Target, the CRISPR-associated endoribonuclease Cas2 2 of Archaeoglobus fulgidus: MVVIVYVIVAYDVNVERVNRVKKFLRRYLNWVQNSLFEGELSSADLEEVKMGLREIINEDEDMVVIYRFRSADAFKREVMGIEKGLGGEEVI

Starting antibody Fv: VH: QVQLQESGPGLVKPSQTLSLTCSFSGFSFETNGVRIGWIRQPSGKGLEWLAHIFWDDDAEYNPSLKSRLTISKDTSKNQVSLKITSVTAADTAVYFCAHILPTGSKDEYWGQGTLVTVSS VL: DIQMTQSTSSLSASVGDRVTITCRASQSIGDVLNWYQQKPGKAVKLLIYYADQLQSGVPSRFSGSGSGTDYTLTISSLQQEDFATYFCQQRQSASLTFGQGTKLEIK

The two are predicted to dock like this:
């Protein structure tokens, strides 16, 4: 049986690398807002995400935070204001 | 409720450009990093992925068809368009649009499909 | 491109039978494998994602299994409404590819 975790990935990455992080993460996770992705991953895919991020980021300048949960039920997400996630026109 | 609907010309002559439109409702292209893709199915055959477009206008294409495909979106109309140039009889198929997710989940939805026939 | 092969194009079975449909990838796809159901005139439905995760609203008689390159969809007790074509799809690569489909016919 495949072991699935729910993750939230938040990052603060230099502009030179931020697009590479976005393009990498969207293969695995759903974009929520600027520098925030979330979704279900197998344990194997979570390890691939970690390894891929290490190859992209500069650990002296960049920060990535990964929150792991047993399921999406472990938290509730509430949105206030305009829900972002499309087009990038209102991105910081 | 989430809905996607394809529209197309029905009949296209060889060598012309096929234009398809996907209209959707029940979600916003501006919400949750949505991506919309196109998949086709020739009669009696399997499914072939063509392209998808992301919320930020970036796109990915089937490498074998990339030179003939253009995908674009109009967020104000909740529409995604696909163009296929220089069509031949091999492009005759049912064309589907879908709300595609990275790995799948309850939020993946497909349209009913629209038939396009390429014939002289 | 990762080739997905469903070696059986058509399968006949009776209501109540246990049915297994197979799918093989040309290389390991890390369990990033979906199963879809297609009925004539209907939208395509996602049944299984991540090889063995049941989509919400899909009957529990459907299950997925496998790893690496070899995957199976199982219907534990076939029902009349399960007459359909079943496709596997990999999403490990950016170039999404489908199996050719297996048509399940009720005897």
């Amino acid at each position: 049986m495949v072991v699935i975790v729910y993750v939230i990935v938040a990052y603060d990455v230099n502009v030179e690398r931020v697009n590479r992080v976005k393009k990498f993460l969207r293969r695995y996770l759903n974009w929520v807002q600027n520098s925030l992705f979330e979704g279900e991953l197998s344990s194997a895919d979570l390890e691939e995400v970690k390894m891929g991020l290490r190859e992209i980021i500069n650990e002296d300048e960049d920060m990535v935070v990964i929150y792991r949960f047993r399921s999406a039920d472990a938290f509730k997400r509430e949105v206030m204001g305009i829900e972002k996630g499309l087009g990038g026109e209102e991105v910081i | 409720q989430v809905q996607l609907q394809e529209s197309g010309p029905g009949l296209v002559k060889p060598s012309q450009t096929l234009s398809l439109t996907c209209s959707f409702s029940g979600f916003s292209f501006e919400t949750n990093g949505v991506r919309i893709g196109w998949i086709r199915q020739p009669s009696g055959k399997g499914l072939e992925w063509l392209a998808h477009i992301f919320w930020d206008d970036d796109a990915e294409y089937n490498p074998s068809l990339k030179s003939r495909l253009t995908i674009s979106k109009d967020t104000s109309k909740n529409q995604v368009s696909l163009k296929i140039t220089s069509v031949t009889a091999a492009d005759t198929a049912v064309y589907f649009c879908a709300h595609i997710l990275p790995t799948g989940s309850k939020d993946e939805y497909w349209g009913q499909g629209t038939l396009v026939t390429v014939s002289s | 491109d990762i080739q997905m092969t469903q070696s059986t194009s058509s399968l006949s079975a009776s209501v109540g039978d246990r049915v297994t449909i197979t799918c093989r990838a040309s290389q390991s796809i890390g369990d990033v494998l979906n199963w879809y159901q297609q009925k004539p005139g209907k939208a395509v439905k996602l049944l299984i994602y991540y090889a063995d995760q049941l989509q919400s609203g899909v009957p529990s008689r459907f299950s997925g299994s496998g790893s690496g390159t070899d995957y199976t969809l199982t219907i534990s007790s076939l029902q009349q409404e399960d007459f359909a074509t079943y496709f596997c799809q990999q999403r490990q690569s950016a170039s999404l590819t489908f199996g050719q489909g297996t048509k399940l016919e009720i005897k």

The site had a basic face and a more acidic one. On the first, heavy D56 and D58 in CDR-H2 formed salt bridges to a target helix bearing K22, K23 and R26, with heavy F54 and W55 resting against R26. On the second, light CDR-L2 covered target V2, I4, L41, S42 and D45. Heavy P102 in CDR-H3 met target Y28 and L29.

All structures and binding effects described here were computed, and none was measured. Residues are numbered sequentially along each chain, not by an antibody scheme. Each variant was built on, and compared with, the best design so far, termed the incumbent.

## Variant 1: heavy 29 and 33, light 50

Carrying heavy F29->W, heavy G33->V and light Y50->W, the binder was predicted to bind worse than the incumbent. Light Y50 had lain against target I4, L41 and S42 and hydrogen-bonded to D45, whereas the two heavy positions had contributed little contact. Tryptophan lacks tyrosine's hydroxyl, but no reliable pose emerged and the substitutions could not be separated.

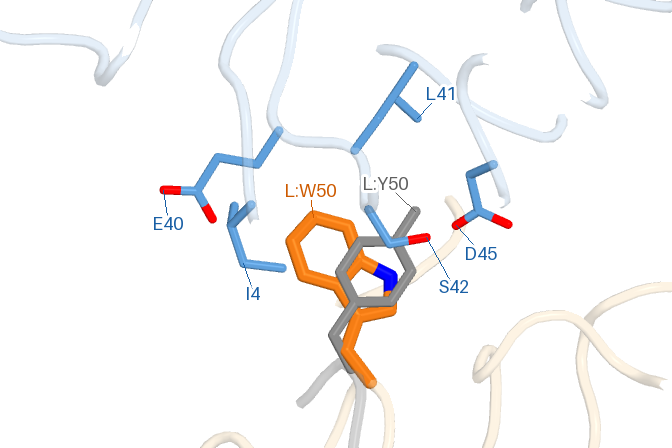
Light Y50->W near target I4, E40, L41, S42 and D45, with the old side chain gray, the new one orange and target residues blue. The close-ups each come from a single predicted structure, whose polar contacts are dashed; some don't hold up in repeat predictions, and the text doesn't count them.

## Variant 2: heavy 60, light 95

After heavy E60->D and light S95->T, the binder was expected to hold the target more loosely than the incumbent. Heavy E60 had only grazed target R26, and light S95 had no lasting contact. The variant could not be placed with confidence, and these sparse contacts did not explain the loss.

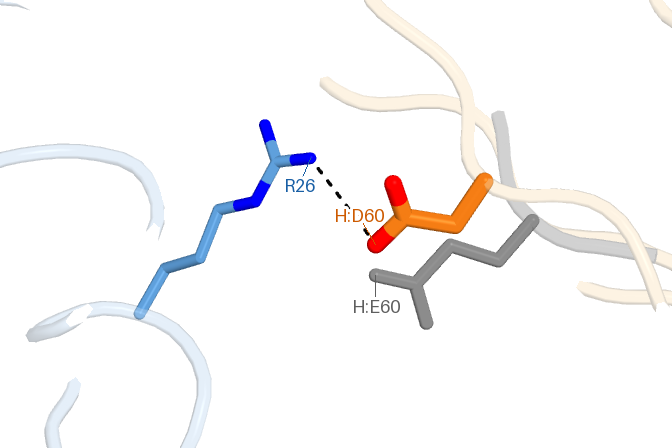
Heavy E60->D beside target R26.

## Variant 3: heavy 30, light 31

The binder bearing heavy E30->V and light D31->Y was modelled to stick about as well as the incumbent. Light 31 lay against target V2 as either residue, and heavy 30 had no steady partner before or after. Neither substitution was kept.

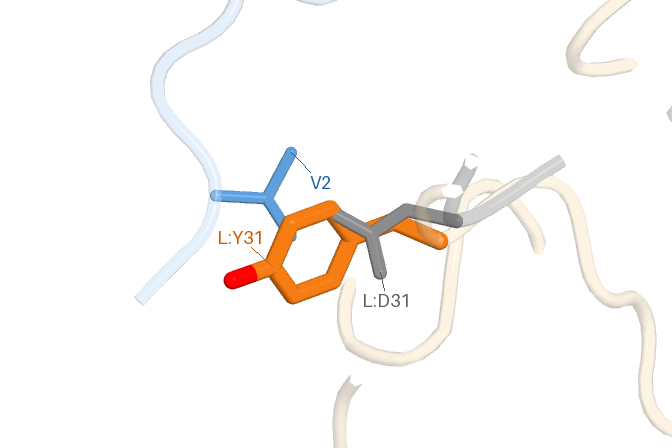
Light D31->Y beside target V2.

## Variant 4: heavy 29, light 94

With heavy F29->L and light A94->S, predicted binding stayed roughly level. Heavy 29 made no sustained contact in either form, and light 94 gave up only a glancing contact with target R27. The starting design remained the incumbent.

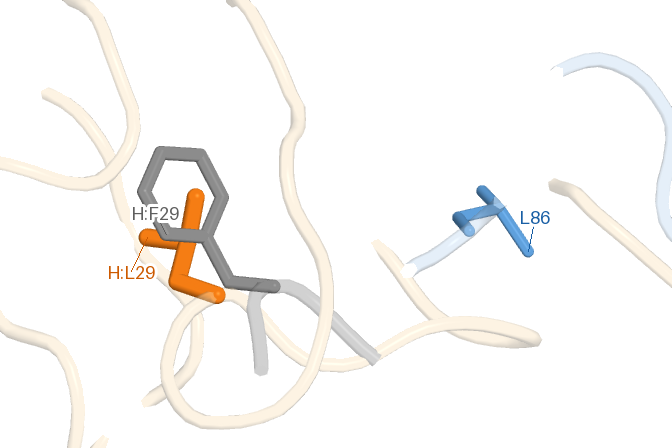
Heavy F29->L with target L86.

## Variant 5: heavy 29

The heavy F29->Y variant behaved computationally as a compromised binder. The phenylalanine had not steadily engaged the target, and the variant gave no dependable pose. Since leucine had been tolerated, the added hydroxyl may have disturbed the packing of CDR-H1 itself.

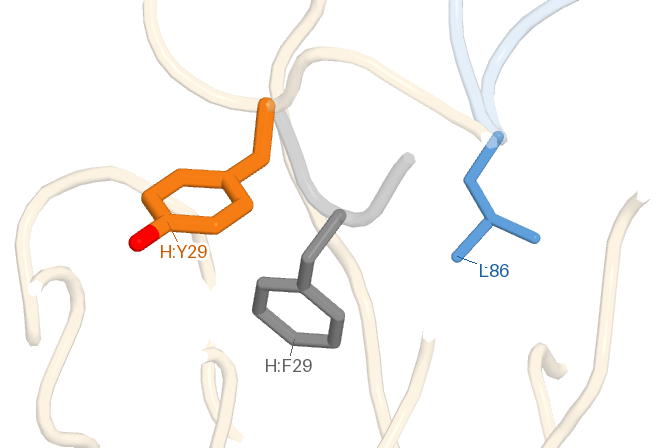
Heavy F29->Y with target L86.

## Variant 6: heavy 29, light 32

Together, heavy F29->L and light V32->R made the binder stick far more tightly in the prediction. Light V32 had scarcely reached target D45, whereas arginine formed salt bridges to both D45 and E48. Heavy L29 still lacked a steady contact, although nearby heavy T31 now met target K84. A long cationic side chain plausibly suited two carboxylates one helical turn apart, but the arginine was not tested alone. Both substitutions were carried forward.

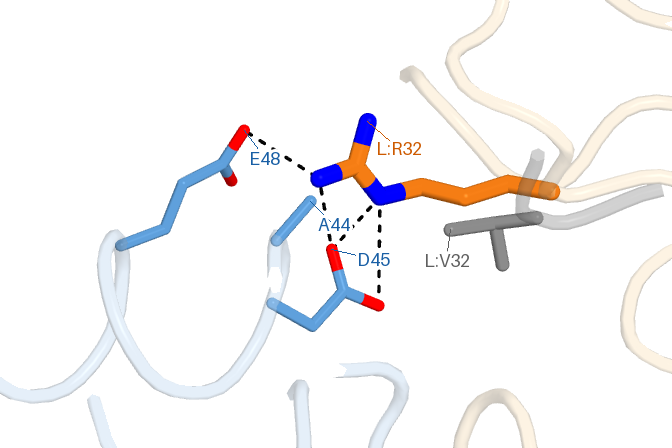
Light V32->R with target A44, D45 and E48.

## Variant 7: light 50

Carrying light Y50->V, the binder was predicted to bind far worse than the incumbent. The tyrosine had covered target I4, L41, S42 and D45, hydrogen-bonding to D45 and the S42 backbone. With valine, no reliable pose remained. This single substitution showed the importance of the position, probably because a short aliphatic side chain replaces neither the ring's surface nor its hydroxyl.

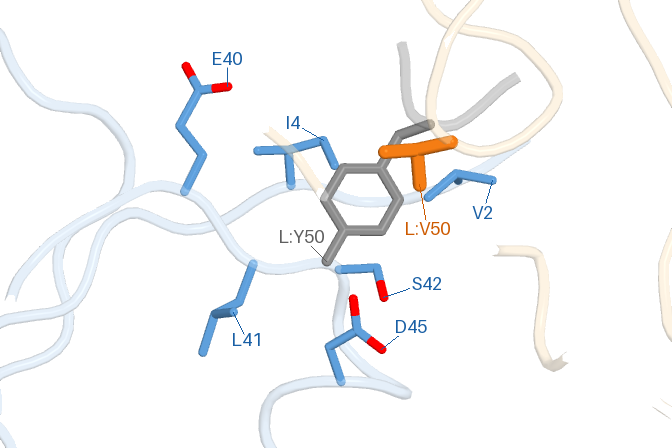
Light Y50->V with target I4, L41, S42 and D45.

## Variant 8: heavy 105 and 109, light 53

After heavy S105->L, heavy Y109->K and light Q53->W, the modelled hold on the target was far looser than the incumbent's. Light W53 preserved the contacts with target I4 and the V2 backbone. Heavy L105 traded a hydrogen bond to target N30 for packing, and heavy K109 lost a faint contact with target E89. Light Y49 also parted from target E40, while heavy D107 and light D31 approached target E90 and D45, respectively. Lost hydrogen bonds and repulsion between acids may both have contributed.

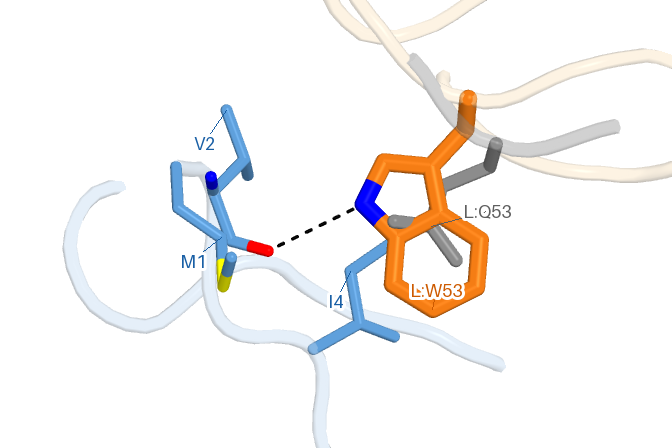
Light Q53->W with target M1, V2 and I4.

## Variant 9: heavy 34, 54 and 56

The binder bearing heavy V34->S, F54->D and D56->K was expected to stick far worse than the incumbent. Heavy V34 had touched target G87, heavy F54 had rested on target R26, and heavy D56 had formed salt bridges to target K22 and R26. No credible pose was obtained. A lysine facing this basic helix would probably be repelled, although lost packing could also have mattered.

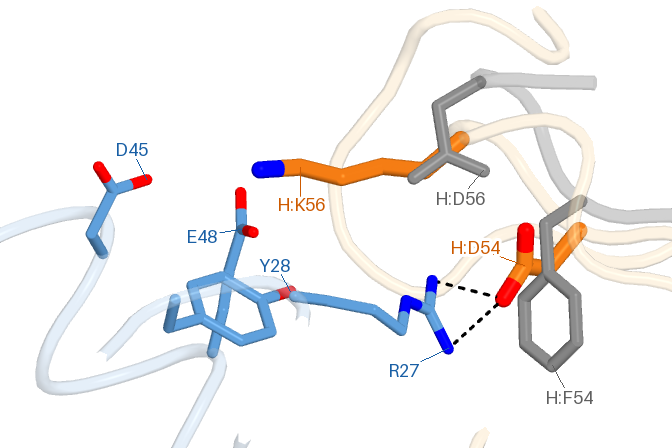
Heavy D56->K and F54->D, with the old binder laid onto the new pose and target R27, Y28, D45 and E48 drawn.

## Variant 10: heavy 33, 101 and 104

With heavy G33->S, L101->I and G104->A, predicted binding went down. All three positions had been marginal contacts. Heavy S33 now hydrogen-bonded to the target W31 backbone, heavy A104 met target E40, and heavy I101 still skimmed target N30. However, heavy N32 lost its bond to the target G85 backbone, and light Y49 lost its packing against target E40. These exchanges did not clearly explain the decline.

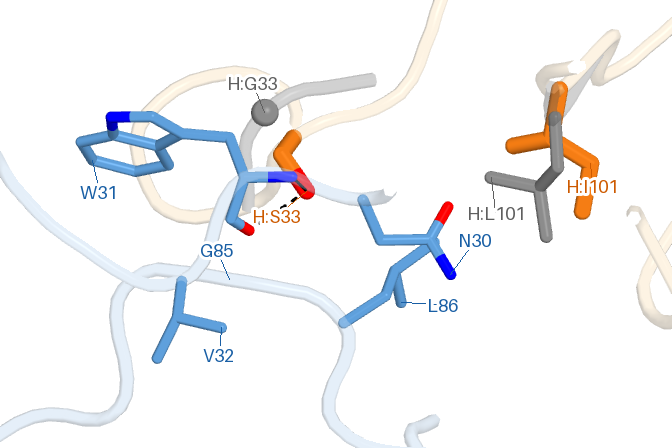
Heavy G33->S and L101->I with target N30, W31, V32, G85 and L86.

## Variant 11: heavy 27, 55 and 102

The variant with heavy F27->N, W55->I and P102->E behaved as a weaker binder in the model. Heavy N27 gained a hydrogen bond to the target G87 backbone, but heavy I55 lost target R26, and heavy E102 retained target R27 and Y28 while losing L29 and N30. The pose shifted, and the salt bridge from light R32 to target E48 broke. The broad indole and rigid proline may have helped to seat the loops.

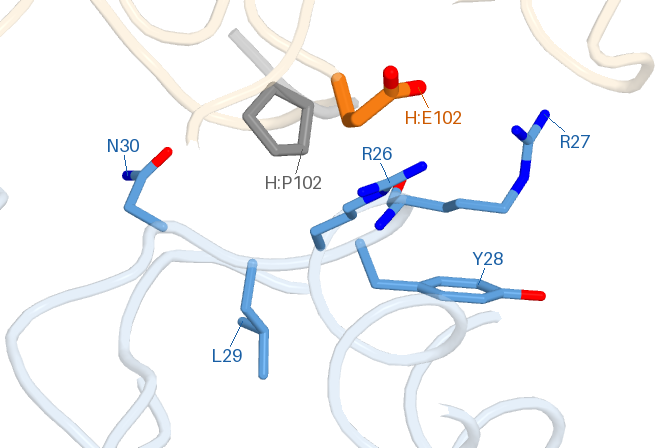
Heavy P102->E with target R26, R27, Y28, L29 and N30.

## Variant 12: heavy 60, light 32

Put simply, heavy E60->D with light R32->V made predicted binding far less tight. Heavy E60 had no steady partner in the incumbent, whereas light R32 had bridged to target D45 and E48. The variant could not be placed reliably. Removing those salt bridges was a plausible cause, although heavy D60 had also accompanied the loss in variant 2.

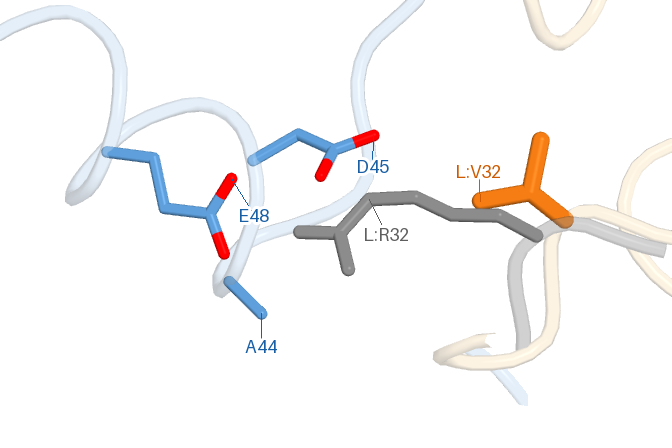
Light R32->V with target A44, D45 and E48.

## Variant 13: heavy 33, 60 and 104

Carrying heavy G33->S, E60->D and G104->A, the binder was computed to bind worse than the incumbent. Heavy S33 lay against target N30 and W31, heavy A104 made only faint contacts, and heavy D60 found no steady partner. Heavy K106 gained a salt bridge to target E40, but heavy T31 and N32 lost their hydrogen bonds to the target G85 backbone. Here and in variant 10, replacing the glycines may have restricted useful loop conformations.

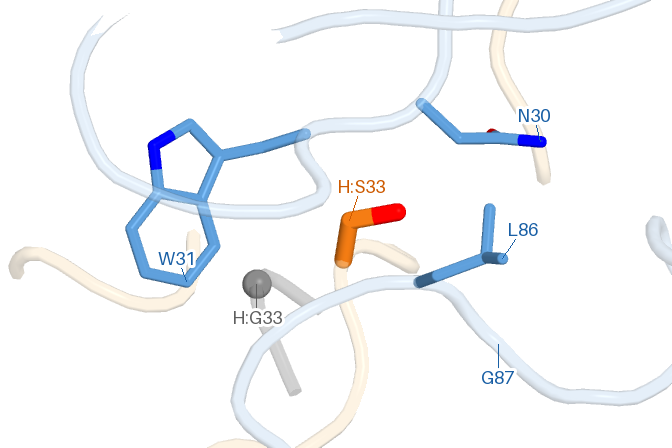
Heavy G33->S with target N30, W31, L86 and G87.

## Variant 14: heavy 60 and 107, light 32

After heavy E60->D, heavy D107->F and light R32->V, the binder was predicted to hold on slightly more tightly than the incumbent. Light 32 lost its salt bridges, but in a shifted pose light R91 took over target D45 and E48 and lay against Y28. Heavy D60 now paired with target R27, while heavy T31, N32 and W55 each lost a contact.

Only heavy D107->F distinguished this variant from variant 12, so it accounted for the recovery in that background. Neither residue at heavy 107 steadily touched the target, suggesting an indirect effect, perhaps on the shape of CDR-H3. All three substitutions were kept.

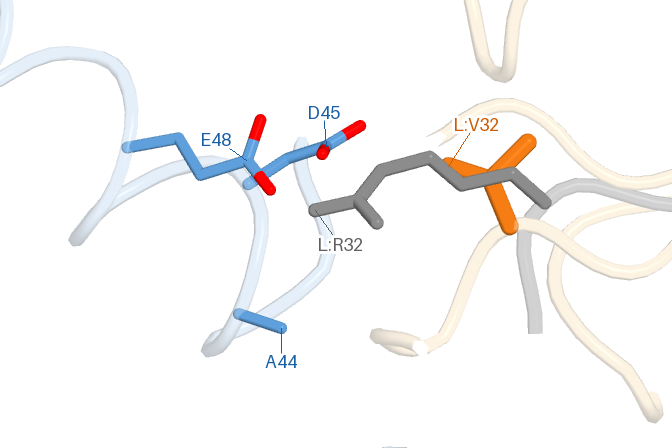
Light R32->V beside target A44, D45 and E48.

## Variant 15: light 51

The binder bearing light A51->T was predicted to stick better than the incumbent. Both residues merely brushed target V2, so the contacts did not explain the gain. Threonine may have steadied CDR-L2 between light Y50 and D52. The substitution was retained.

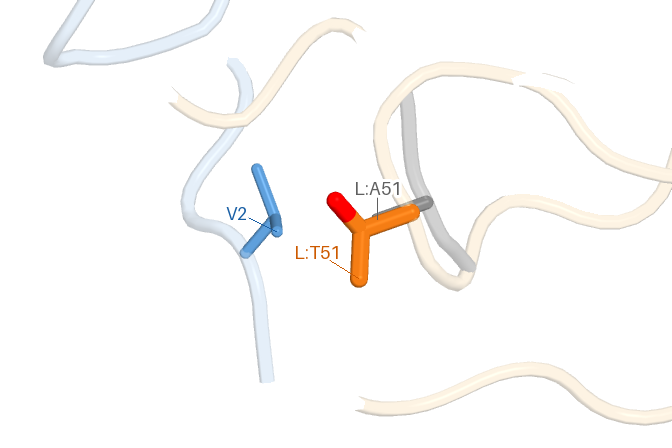
Light A51->T beside target V2.

## Final design and preferences of the site

The best design carried heavy F29->L, E60->D and D107->F and light A51->T, with light 32 restored to valine. Its predicted binding was far better than that of the starting design, and its interface was modelled with moderate confidence.

Final sequence: VH: QVQLQESGPGLVKPSQTLSLTCSFSGFSLETNGVRIGWIRQPSGKGLEWLAHIFWDDDADYNPSLKSRLTISKDTSKNQVSLKITSVTAADTAVYFCAHILPTGSKFEYWGQGTLVTVSS VL: DIQMTQSTSSLSASVGDRVTITCRASQSIGDVLNWYQQKPGKAVKLLIYYTDQLQSGVPSRFSGSGSGTDYTLTISSLQQEDFATYFCQQRQSASLTFGQGTKLEIK

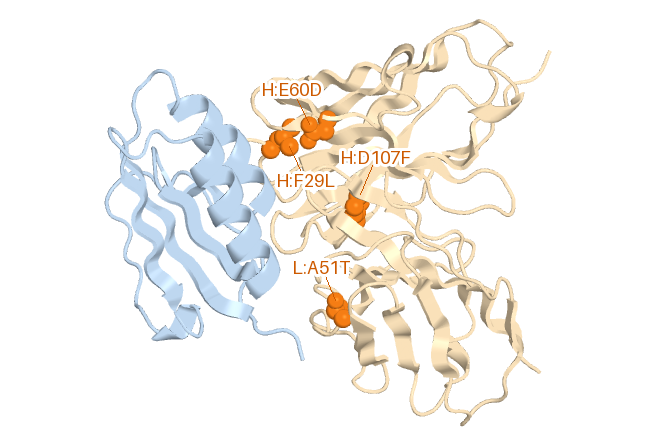
The final complex, with the target pale blue, the binder pale orange and side chains that differ from the start as orange spheres.

The predictions favored complementary charge on both faces. Acids at heavy 56, 58 and, in the final pose, 60 met target R26 and R27. An arginine facing target D45 and E48 accompanied the gains, supplied by light 32 or light 91 according to the pose, with the D45 bridge persisting in the final complex.

For packing, they favored tyrosine at light 50, flanked by threonine at light 51, with light D52 and Q53 against the target's N-terminal residues. An aromatic ring at heavy 54 and proline at heavy 102 covered target R26 to N30, although neither was tested alone. Phenylalanine at heavy 107 appeared to help indirectly.

They disfavored valine at light 50, tyrosine at heavy 29 and removing the binder's arginine from beside the target's acidic helix without a replacement. Evidence from combined substitutions also argued against a positive charge at heavy 56 and against replacing the glycines at heavy 33 and 104.